The target is the BRCT domain of the Pescadillo homolog from Leishmania major.

Target sequence: KVRELFRGLTFFISREVPAKHFALVINACGGRVATDYVPSNITHVVVDRPALPPGMKKHDQLEYVQPQYIFDCLNARLVLPVTGYRI

Starting antibody Fv, numbered sequentially along each chain: VH: QVQLVQSGAEVKKPGSSVKVSCKASGYTFTDYSISWVRQAPGQGLEYLGIIEPDDGDTNYNEKFKGRVTITADKSTSTAYMELSSLRSEDTAVYYCARRDDGGDPVFNPLGVWGQGTMVTVSS VL: DVVMTQSPLSLPVTLGQPASISCRSSQSIEDSNYNSFLYWFQQRPGQSPRRLIYKFSNLDSGVPDRFSGSGSGTDFTLKISRVEAEDVGVYYCMQKRGFTFTFGQGTKLEIK

The predicted pose of the binder on its target:
């Protein structure tokens, strides 16, 4: 169901992303939004840039995705493959 | 195709060290962490630790802290696990493994495994 | 930290009959401070482990649909609806908590 679309997933939203709108969608779909970049506590990082922000260490066990990923998953009512959305 | 090929069996004496290699092929080595898991004869699986090959960052199981060292050589696409101060209970098959990008788009751990390396510790 | 406890440790089953393996976590995997997922692995004699179930109940590619996973919180179950000869081996649950993996002790499935 859409209310549980992101259940078990925790998103960290990078500063350049409009956090209010994305947090609302994520929470409404059962996901969590992290307030701090603590890699062991998150699954996805939402970044709207060609490269990670300065000081943000990349971890290959996390998914770094464009903001459009979230809306496309919602529209599809399915957690989509990240391949076309990775930064 | 993605492969992890491990070094051959080792026989060691108590108190010595062993270093097992895991050569990766078929993908960009620095894009995927390598995990190490062992299995004593007739026993279950036990996680040792993980390395991010790009910068060498590691995380170890607390049980093995101080005895296990995991490294990676980017030039040869090879990860290593070294266990020191060996005891008879360290006799085990040692596996390297990595996540895959199969079915579900969210990362799925331990989908690709090496063939295992038997390490025997006996006097 | 987390302990994963499996039961039974030995499971003799008649061909064609169902099998059920239980896994209990010492801490709820729905703890809001951690991102945790549960997985099931199969290890056939003489082989490396193979993942069967990812993230609680999802079958990996190529895994027969007679396998199913269920559960939440602290209690999880792997079921085989009809055991076949190829199912002989040891089954492990595993919790991924952040970057750490914790395995259960294993359940040895045998044909009696």
């Amino acid at each position: 169901k859409v209310r549980e679309l992101f259940r078990g997933l925790t998103f960290f939203i990078s500063r350049e992303v409009p956090a209010k709108h994305f947090a609302l969608v994520i929470n409404a779909c059962g996901g969590r939004v992290a307030t701090d970049y603590v890699p062991s506590n998150i699954t996805h990082v939402v970044v709207d840039r060609p490269a990670l922000p300065p000081g943000m260490k990349k971890h290959d066990q996390l998914e770094y995705v464009q903001p459009q990923y979230i809306f496309d998953c919602l529209n599809a009512r399915l957690v989509l493959p990240v391949t076309g959305y990775r930064i | 195709q993605v492969q992890l090929v491990q070094s051959g069996a080792e026989v060691k004496k108590p108190g010595s060290s062993v270093k097992v290699s895991c050569k990766a092929s078929g993908y960009t080595f620095t894009d995927y962490s390598i995990s190490w898991v062992r299995q004593a004869p007739g026993q279950g699986l036990e996680y040792l630790g993980i390395i991010e090959p790009d910068d060498g960052d590691t995380n170890y199981n607390e049980k093995f802290k101080g005895r296990v060292t995991i490294t990676a050589d980017k030039s040869t696409s090879t990860a290593y696990m070294e266990l020191s101060s060996l005891r008879s209970e360290d006799t085990a098959v040692y596996y390297c493994a990595r996540r895959d990008d199969g079915g579900d788009p969210v990362f799925n751990p331990l989908g690709v495994w090496g063939q295992g390396t038997m390490v025997t510790v006996s006097s | 930290d987390v302990v994963m406890t499996q039961s039974p440790l030995s499971l003799p089953v008649t061909l064609g009959q169902p099998a059920s393996i239980s896994c209990r976590s010492s801490q709820s995997i729905e703890d809001s401070n951690y991102n945790s997922f549960l997985y099931w692995f199969q290890q056939r004699p003489g082989q490396s482990p193979r993942r069967l179930i990812y993230k609680f109940s999802n079958l990996d590619s190529g895994v027969p649909d007679r396998f199913s996973g269920s559960g939440s919180g602290t209690d999880f179950t792997l079921k085989i609806s009809r055991v076949e000869a190829e199912d002989v081996g040891v089954y492990y649950c595993m919790q991924k908590r952040g970057f750490t993996f914790t395995f259960g002790q294993g359940t040895k499935l045998e044909i009696k």

Every structure and binding effect here is a computer prediction, not a measurement.

The first variant changes heavy-chain Pro105 to Lys in CDR-H3, where the proline rests against target Val79. After this substitution, the binder is predicted to hold the target more loosely than the starting design, which remains the incumbent. The variant cannot be placed reliably, so the lysine's contacts are unknown. In this setting, the loop may depend on proline's rigidity or its nonpolar contact.

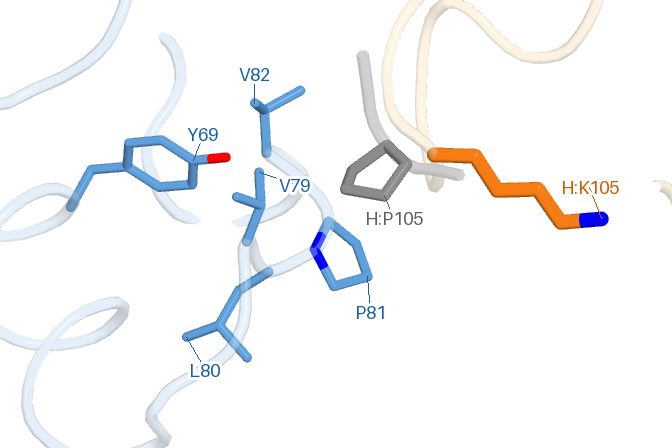
Heavy-chain Pro105 to Lys near target Val79, Leu80 and Val82, with the old side chain gray, the new one orange and target residues blue. These views use one predicted model apiece and draw its polar contacts as dashes; the text counts only contacts that most of the models share.

Light-chain Gly98 to Tyr alters a CDR-L3 residue that only grazes Ser40 in a target helix. Under this substitution, predicted binding is far worse. No dependable binding geometry emerges. An aromatic ring may not fit so near the helix, or the loop may need a backbone shape that glycine permits.

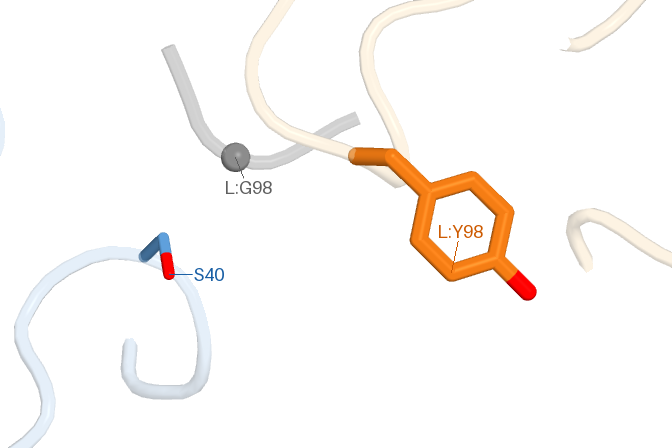
Light-chain Gly98 to Tyr beside target Ser40, overlaid on the incumbent's pose.

Light-chain Phe99 to Val replaces a CDR-L3 ring nestled among target Pro39, His59, Gln61 and Leu62. This variant is expected to associate far less readily than the incumbent. Its placement is uncertain, but valine, although hydrophobic, is probably too short to span the helix and loop that phenylalanine reaches.

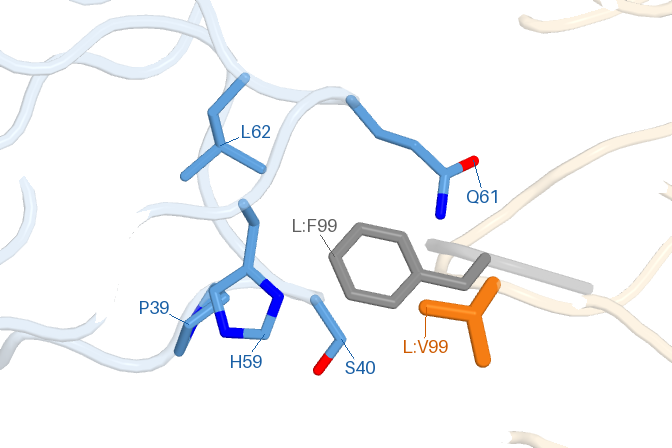
Light-chain Phe99 to Val, overlaid on the incumbent's pose, with target Pro39, His59, Gln61 and Leu62.

Light-chain Phe99 to His puts a different ring at the same patch. The sequence containing it is predicted to bind more loosely than the incumbent, and its contacts are unresolved. The loss is smaller than with valine, suggesting that a flat ring preserves some of the fit, while the larger, less polar phenylalanine suits the surface better than either.

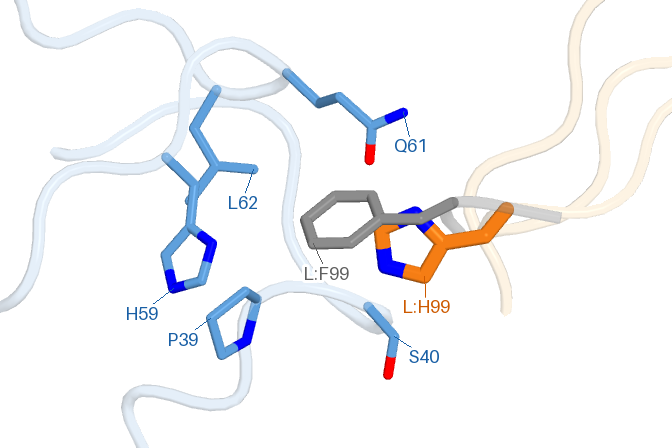
Light-chain Phe99 to His among target Pro39, His59, Gln61 and Leu62.

Heavy-chain Asp55 to Tyr changes a CDR-H2 residue that forms a salt bridge with target Lys57. After this substitution, the modelled hold on the target is far looser than the incumbent's. The model offers no trustworthy arrangement. Neutral tyrosine cannot keep the salt bridge, and its bulk may disturb heavy-chain Glu52 and Asp57, which pair with the same lysine.

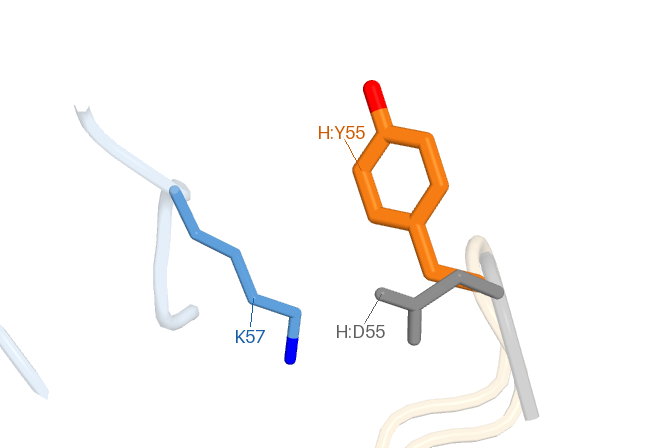
Heavy-chain Asp55 to Tyr near target Lys57, superimposed on the incumbent's pose.

The next variant combines heavy-chain Ser33 to Lys with light-chain Gly98 to Tyr. The CDR-H1 serine hydrogen-bonds to target Asp60 through backbone and side chain, while the glycine brushes target Ser40. Under this pair, computed binding is far worse, with no reliable placement. The tyrosine alone already causes a large predicted loss, so the lysine's effect cannot be read separately.

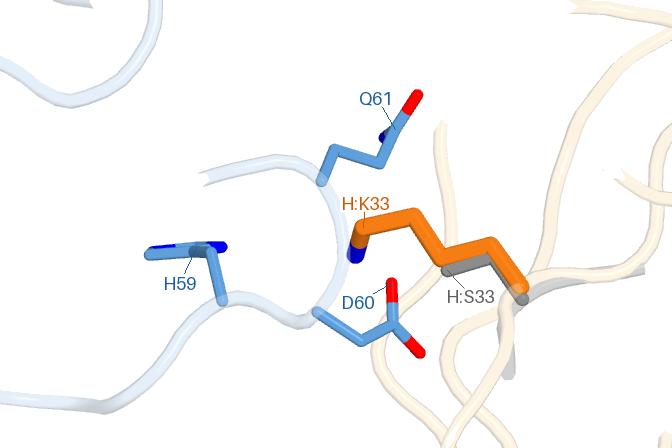
Heavy-chain Ser33 to Lys, overlaid on the incumbent's pose, with target His59, Asp60 and Gln61.

Light-chain Ser32 to Val comes together with light-chain Phe101 to Lys. The serine's backbone, in CDR-L1, hydrogen-bonds to target Arg32, and the CDR-L3 phenylalanine lightly touches target Gln61. The variant is modelled to associate less readily than the incumbent. Its contacts are uncertain, and neither substitution is isolated. A branched valine could shift CDR-L1, or a charge in place of a ring could unsettle CDR-L3.

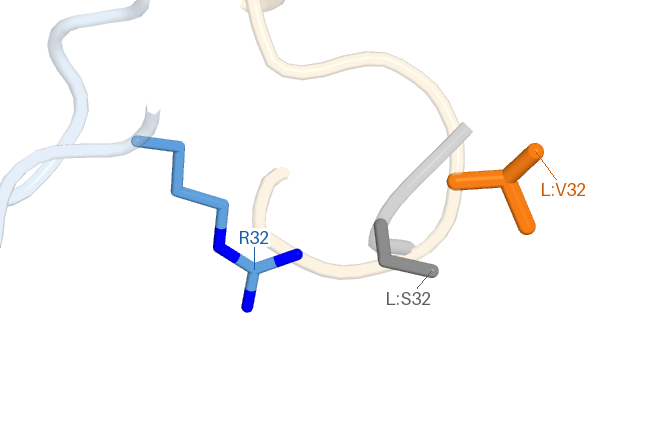
Light-chain Ser32 to Val beside target Arg32.

Light-chain Asn35 to Pro replaces a CDR-L1 residue that hydrogen-bonds to target Thr10 and Arg32 and lies against Asn41 and Thr43. After this substitution, the binder is predicted to hold the target far more tightly, and the variant becomes the incumbent.

Proline gives up those hydrogen bonds and sits against target Asn41, Ile42 and Thr43. Elsewhere, heavy-chain Arg99 gains a salt bridge with target Asp60, and light-chain Tyr34 settles against target Ser40 and Asn41. Light-chain Phe37 and Phe99 lose their packing with target Gly8 and His59, respectively. The proline ring plausibly holds CDR-L1 in a shape that matches this surface, outweighing the lost contacts.

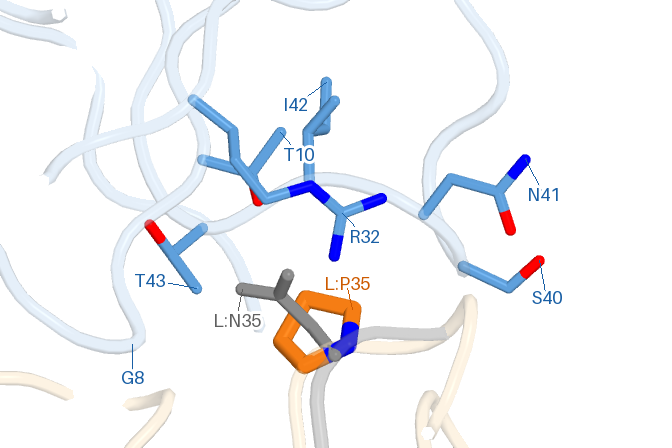
Light-chain Asn35 to Pro with target Thr10, Arg32, Asn41, Ile42 and Thr43.

Light-chain Glu30 to Trp alters a CDR-L1 residue salt-bridged to target Arg7. Under this substitution, predicted binding is essentially unaffected, and the glutamate stays. Tryptophan lies against the same arginine, so aromatic packing may roughly repay the lost charge pairing.

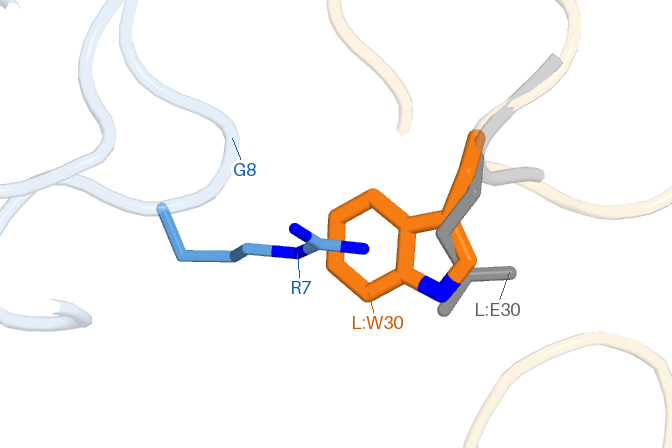
Light-chain Glu30 to Trp near target Arg7 and Gly8.

Heavy-chain Val106 to Asn changes a CDR-H3 residue that leans on target Thr43. The variant is expected to associate about as readily as the incumbent and is not kept. Asparagine hydrogen-bonds to His44 on a target strand, while light-chain Tyr34 loses its packing against target Asn41. The polar gain and the packing losses appear to cancel.

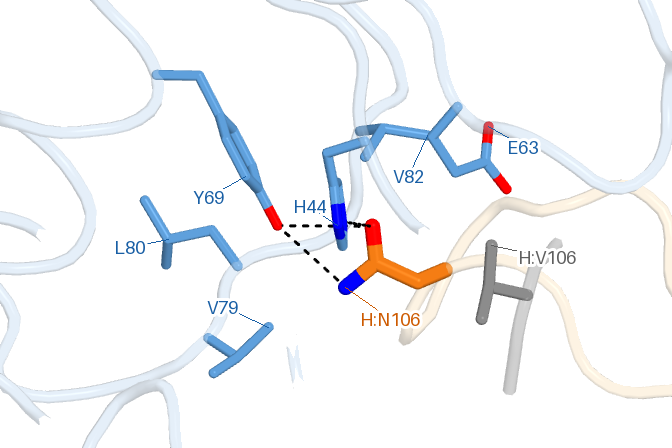
Heavy-chain Val106 to Asn near target His44, Glu63 and Tyr69, with the incumbent overlaid on the variant's pose.

Heavy-chain Asp54 to Gly is paired with light-chain Phe99 to His. The CDR-H2 aspartate has no lasting target contact, whereas the phenylalanine now meets target Pro39, Ser40 and Gln61. The sequence containing both is predicted to bind far more loosely and is set aside. No convincing complex emerges. Histidine probably contributes, given its earlier result, though glycine could also loosen the loop that faces target Lys57.

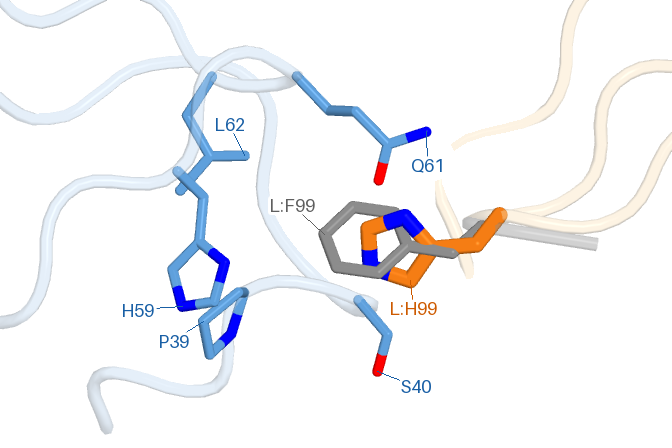
Light-chain Phe99 to His with target Pro39, Ser40, His59, Gln61 and Leu62.

Heavy-chain Asp100 to Gly accompanies light-chain Tyr34 to Val. The CDR-H3 aspartate makes no persistent target contact, and the CDR-L1 tyrosine rests on target Ser40 and Asn41. After these substitutions, the computed hold is tighter than the incumbent's, and both are carried forward.

Glycine likewise lacks a steady contact, valine only skims the tyrosine's former partners, and light-chain Asn33 gains a hydrogen bond to target Arg32. A smaller side chain may let CDR-L1 settle, or glycine may relax CDR-H3, but neither substitution can be credited alone.

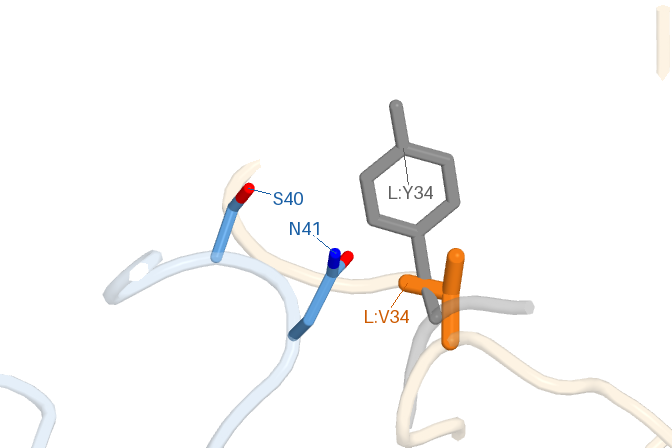
Light-chain Tyr34 to Val beside target Ser40 and Asn41.

Heavy-chain Asp104 to Asn neutralizes a CDR-H3 residue that presses against target Val82 and the similarly charged Glu63, and hydrogen-bonds to the Val82 backbone. Under this substitution, modelled binding is about the same, so the incumbent stands. Asparagine makes only glancing contacts, including with both of those residues. Heavy-chain Gly103 gains a backbone-to-backbone hydrogen bond with target Val82, while light-chain Asn33 loses its bond to target Arg32. Any relief of repulsion may be offset by looser packing.

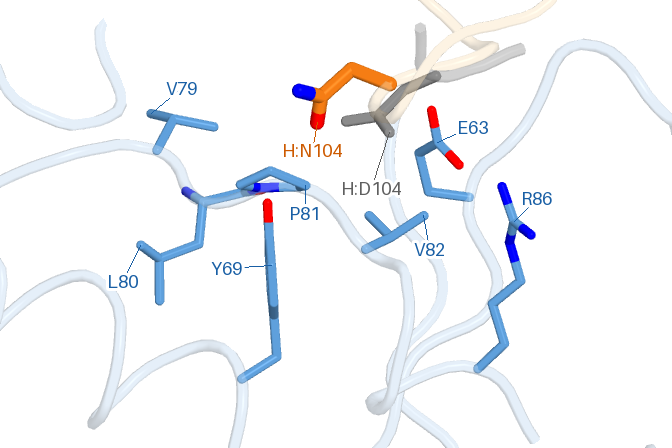
Heavy-chain Asp104 to Asn with target Glu63, Tyr69, Val82 and Arg86.

Heavy-chain Pro105 to Lys recurs on the present incumbent, where the proline lies against target Glu63. The sequence containing it is predicted to bind more tightly and becomes the incumbent.

Lysine keeps that packing and hydrogen-bonds to target Glu63 through its own backbone, although it approaches the target's positive Lys58 and Arg86. Heavy-chain Gly103 gains a backbone hydrogen bond to target Arg86, heavy-chain Asp104 trades packing with target Val82 for a hydrogen bond to target His44, and heavy-chain Asp57 packs against target Lys57. Unlike proline, lysine has a backbone NH to donate. The opposite result on the starting design suggests that this helps only once the intervening substitutions have brought the position alongside target Glu63.

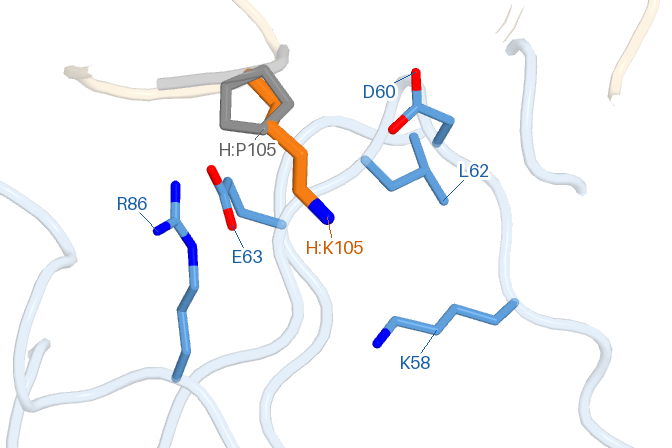
Heavy-chain Pro105 to Lys among target Lys58, Glu63 and Arg86.

Light-chain Val34 to Ile enlarges a CDR-L1 side chain that just reaches target Ser40 and Asn41. After this substitution, the binder is expected to hold on about as tightly as the incumbent, and valine stays. Isoleucine touches the same residues just as faintly, so its extra carbon seems to add little.

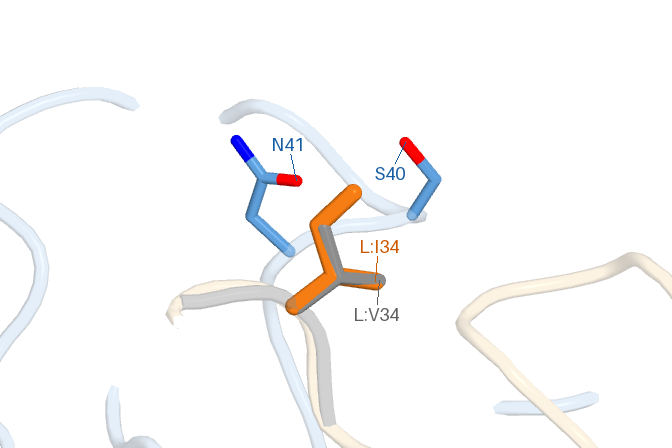
Light-chain Val34 to Ile beside target Ser40 and Asn41.

The best design overall carries heavy-chain Asp100 to Gly and Pro105 to Lys, with light-chain Tyr34 to Val and Asn35 to Pro. Its interface is modelled with confidence, and its predicted binding is far better than the starting design's.

Final sequence: VH: QVQLVQSGAEVKKPGSSVKVSCKASGYTFTDYSISWVRQAPGQGLEYLGIIEPDDGDTNYNEKFKGRVTITADKSTSTAYMELSSLRSEDTAVYYCARRGDGGDKVFNPLGVWGQGTMVTVSS VL: DVVMTQSPLSLPVTLGQPASISCRSSQSIEDSNVPSFLYWFQQRPGQSPRRLIYKFSNLDSGVPDRFSGSGSGTDFTLKISRVEAEDVGVYYCMQKRGFTFTFGQGTKLEIK

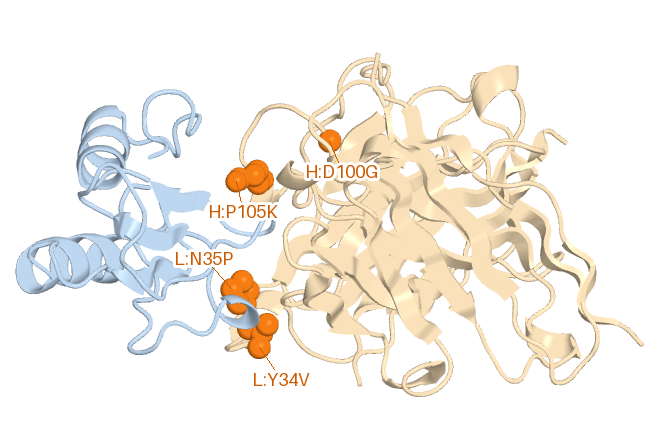
The whole final complex, with the target pale blue, the binder pale orange and side chains that differ from the start as orange spheres.

Against this target, the predictions favor complementary charges along its loop from Lys57 to Asp60. Acidic heavy-chain Glu52, Asp55 and Asp57 surround the lysine, while heavy-chain Ser33 and Arg99 meet the aspartate, though only Asp55 is tested alone. They also favor a large nonpolar ring at light-chain 99, bridging target Pro39 and Leu62, and proline at light-chain 35, against target Asn41 to Thr43. Lysine is preferred to proline at heavy-chain 105 only in the later background, probably for its backbone bond to target Glu63 more than for its charge.

Light-chain 30 and 34 and heavy-chain 104 and 106 tolerate the single substitutions tried, with no clear predicted gain. The predictions argue against a bulky replacement for light-chain Gly98, a smaller or more polar one for light-chain Phe99, and a neutral aromatic in place of heavy-chain Asp55.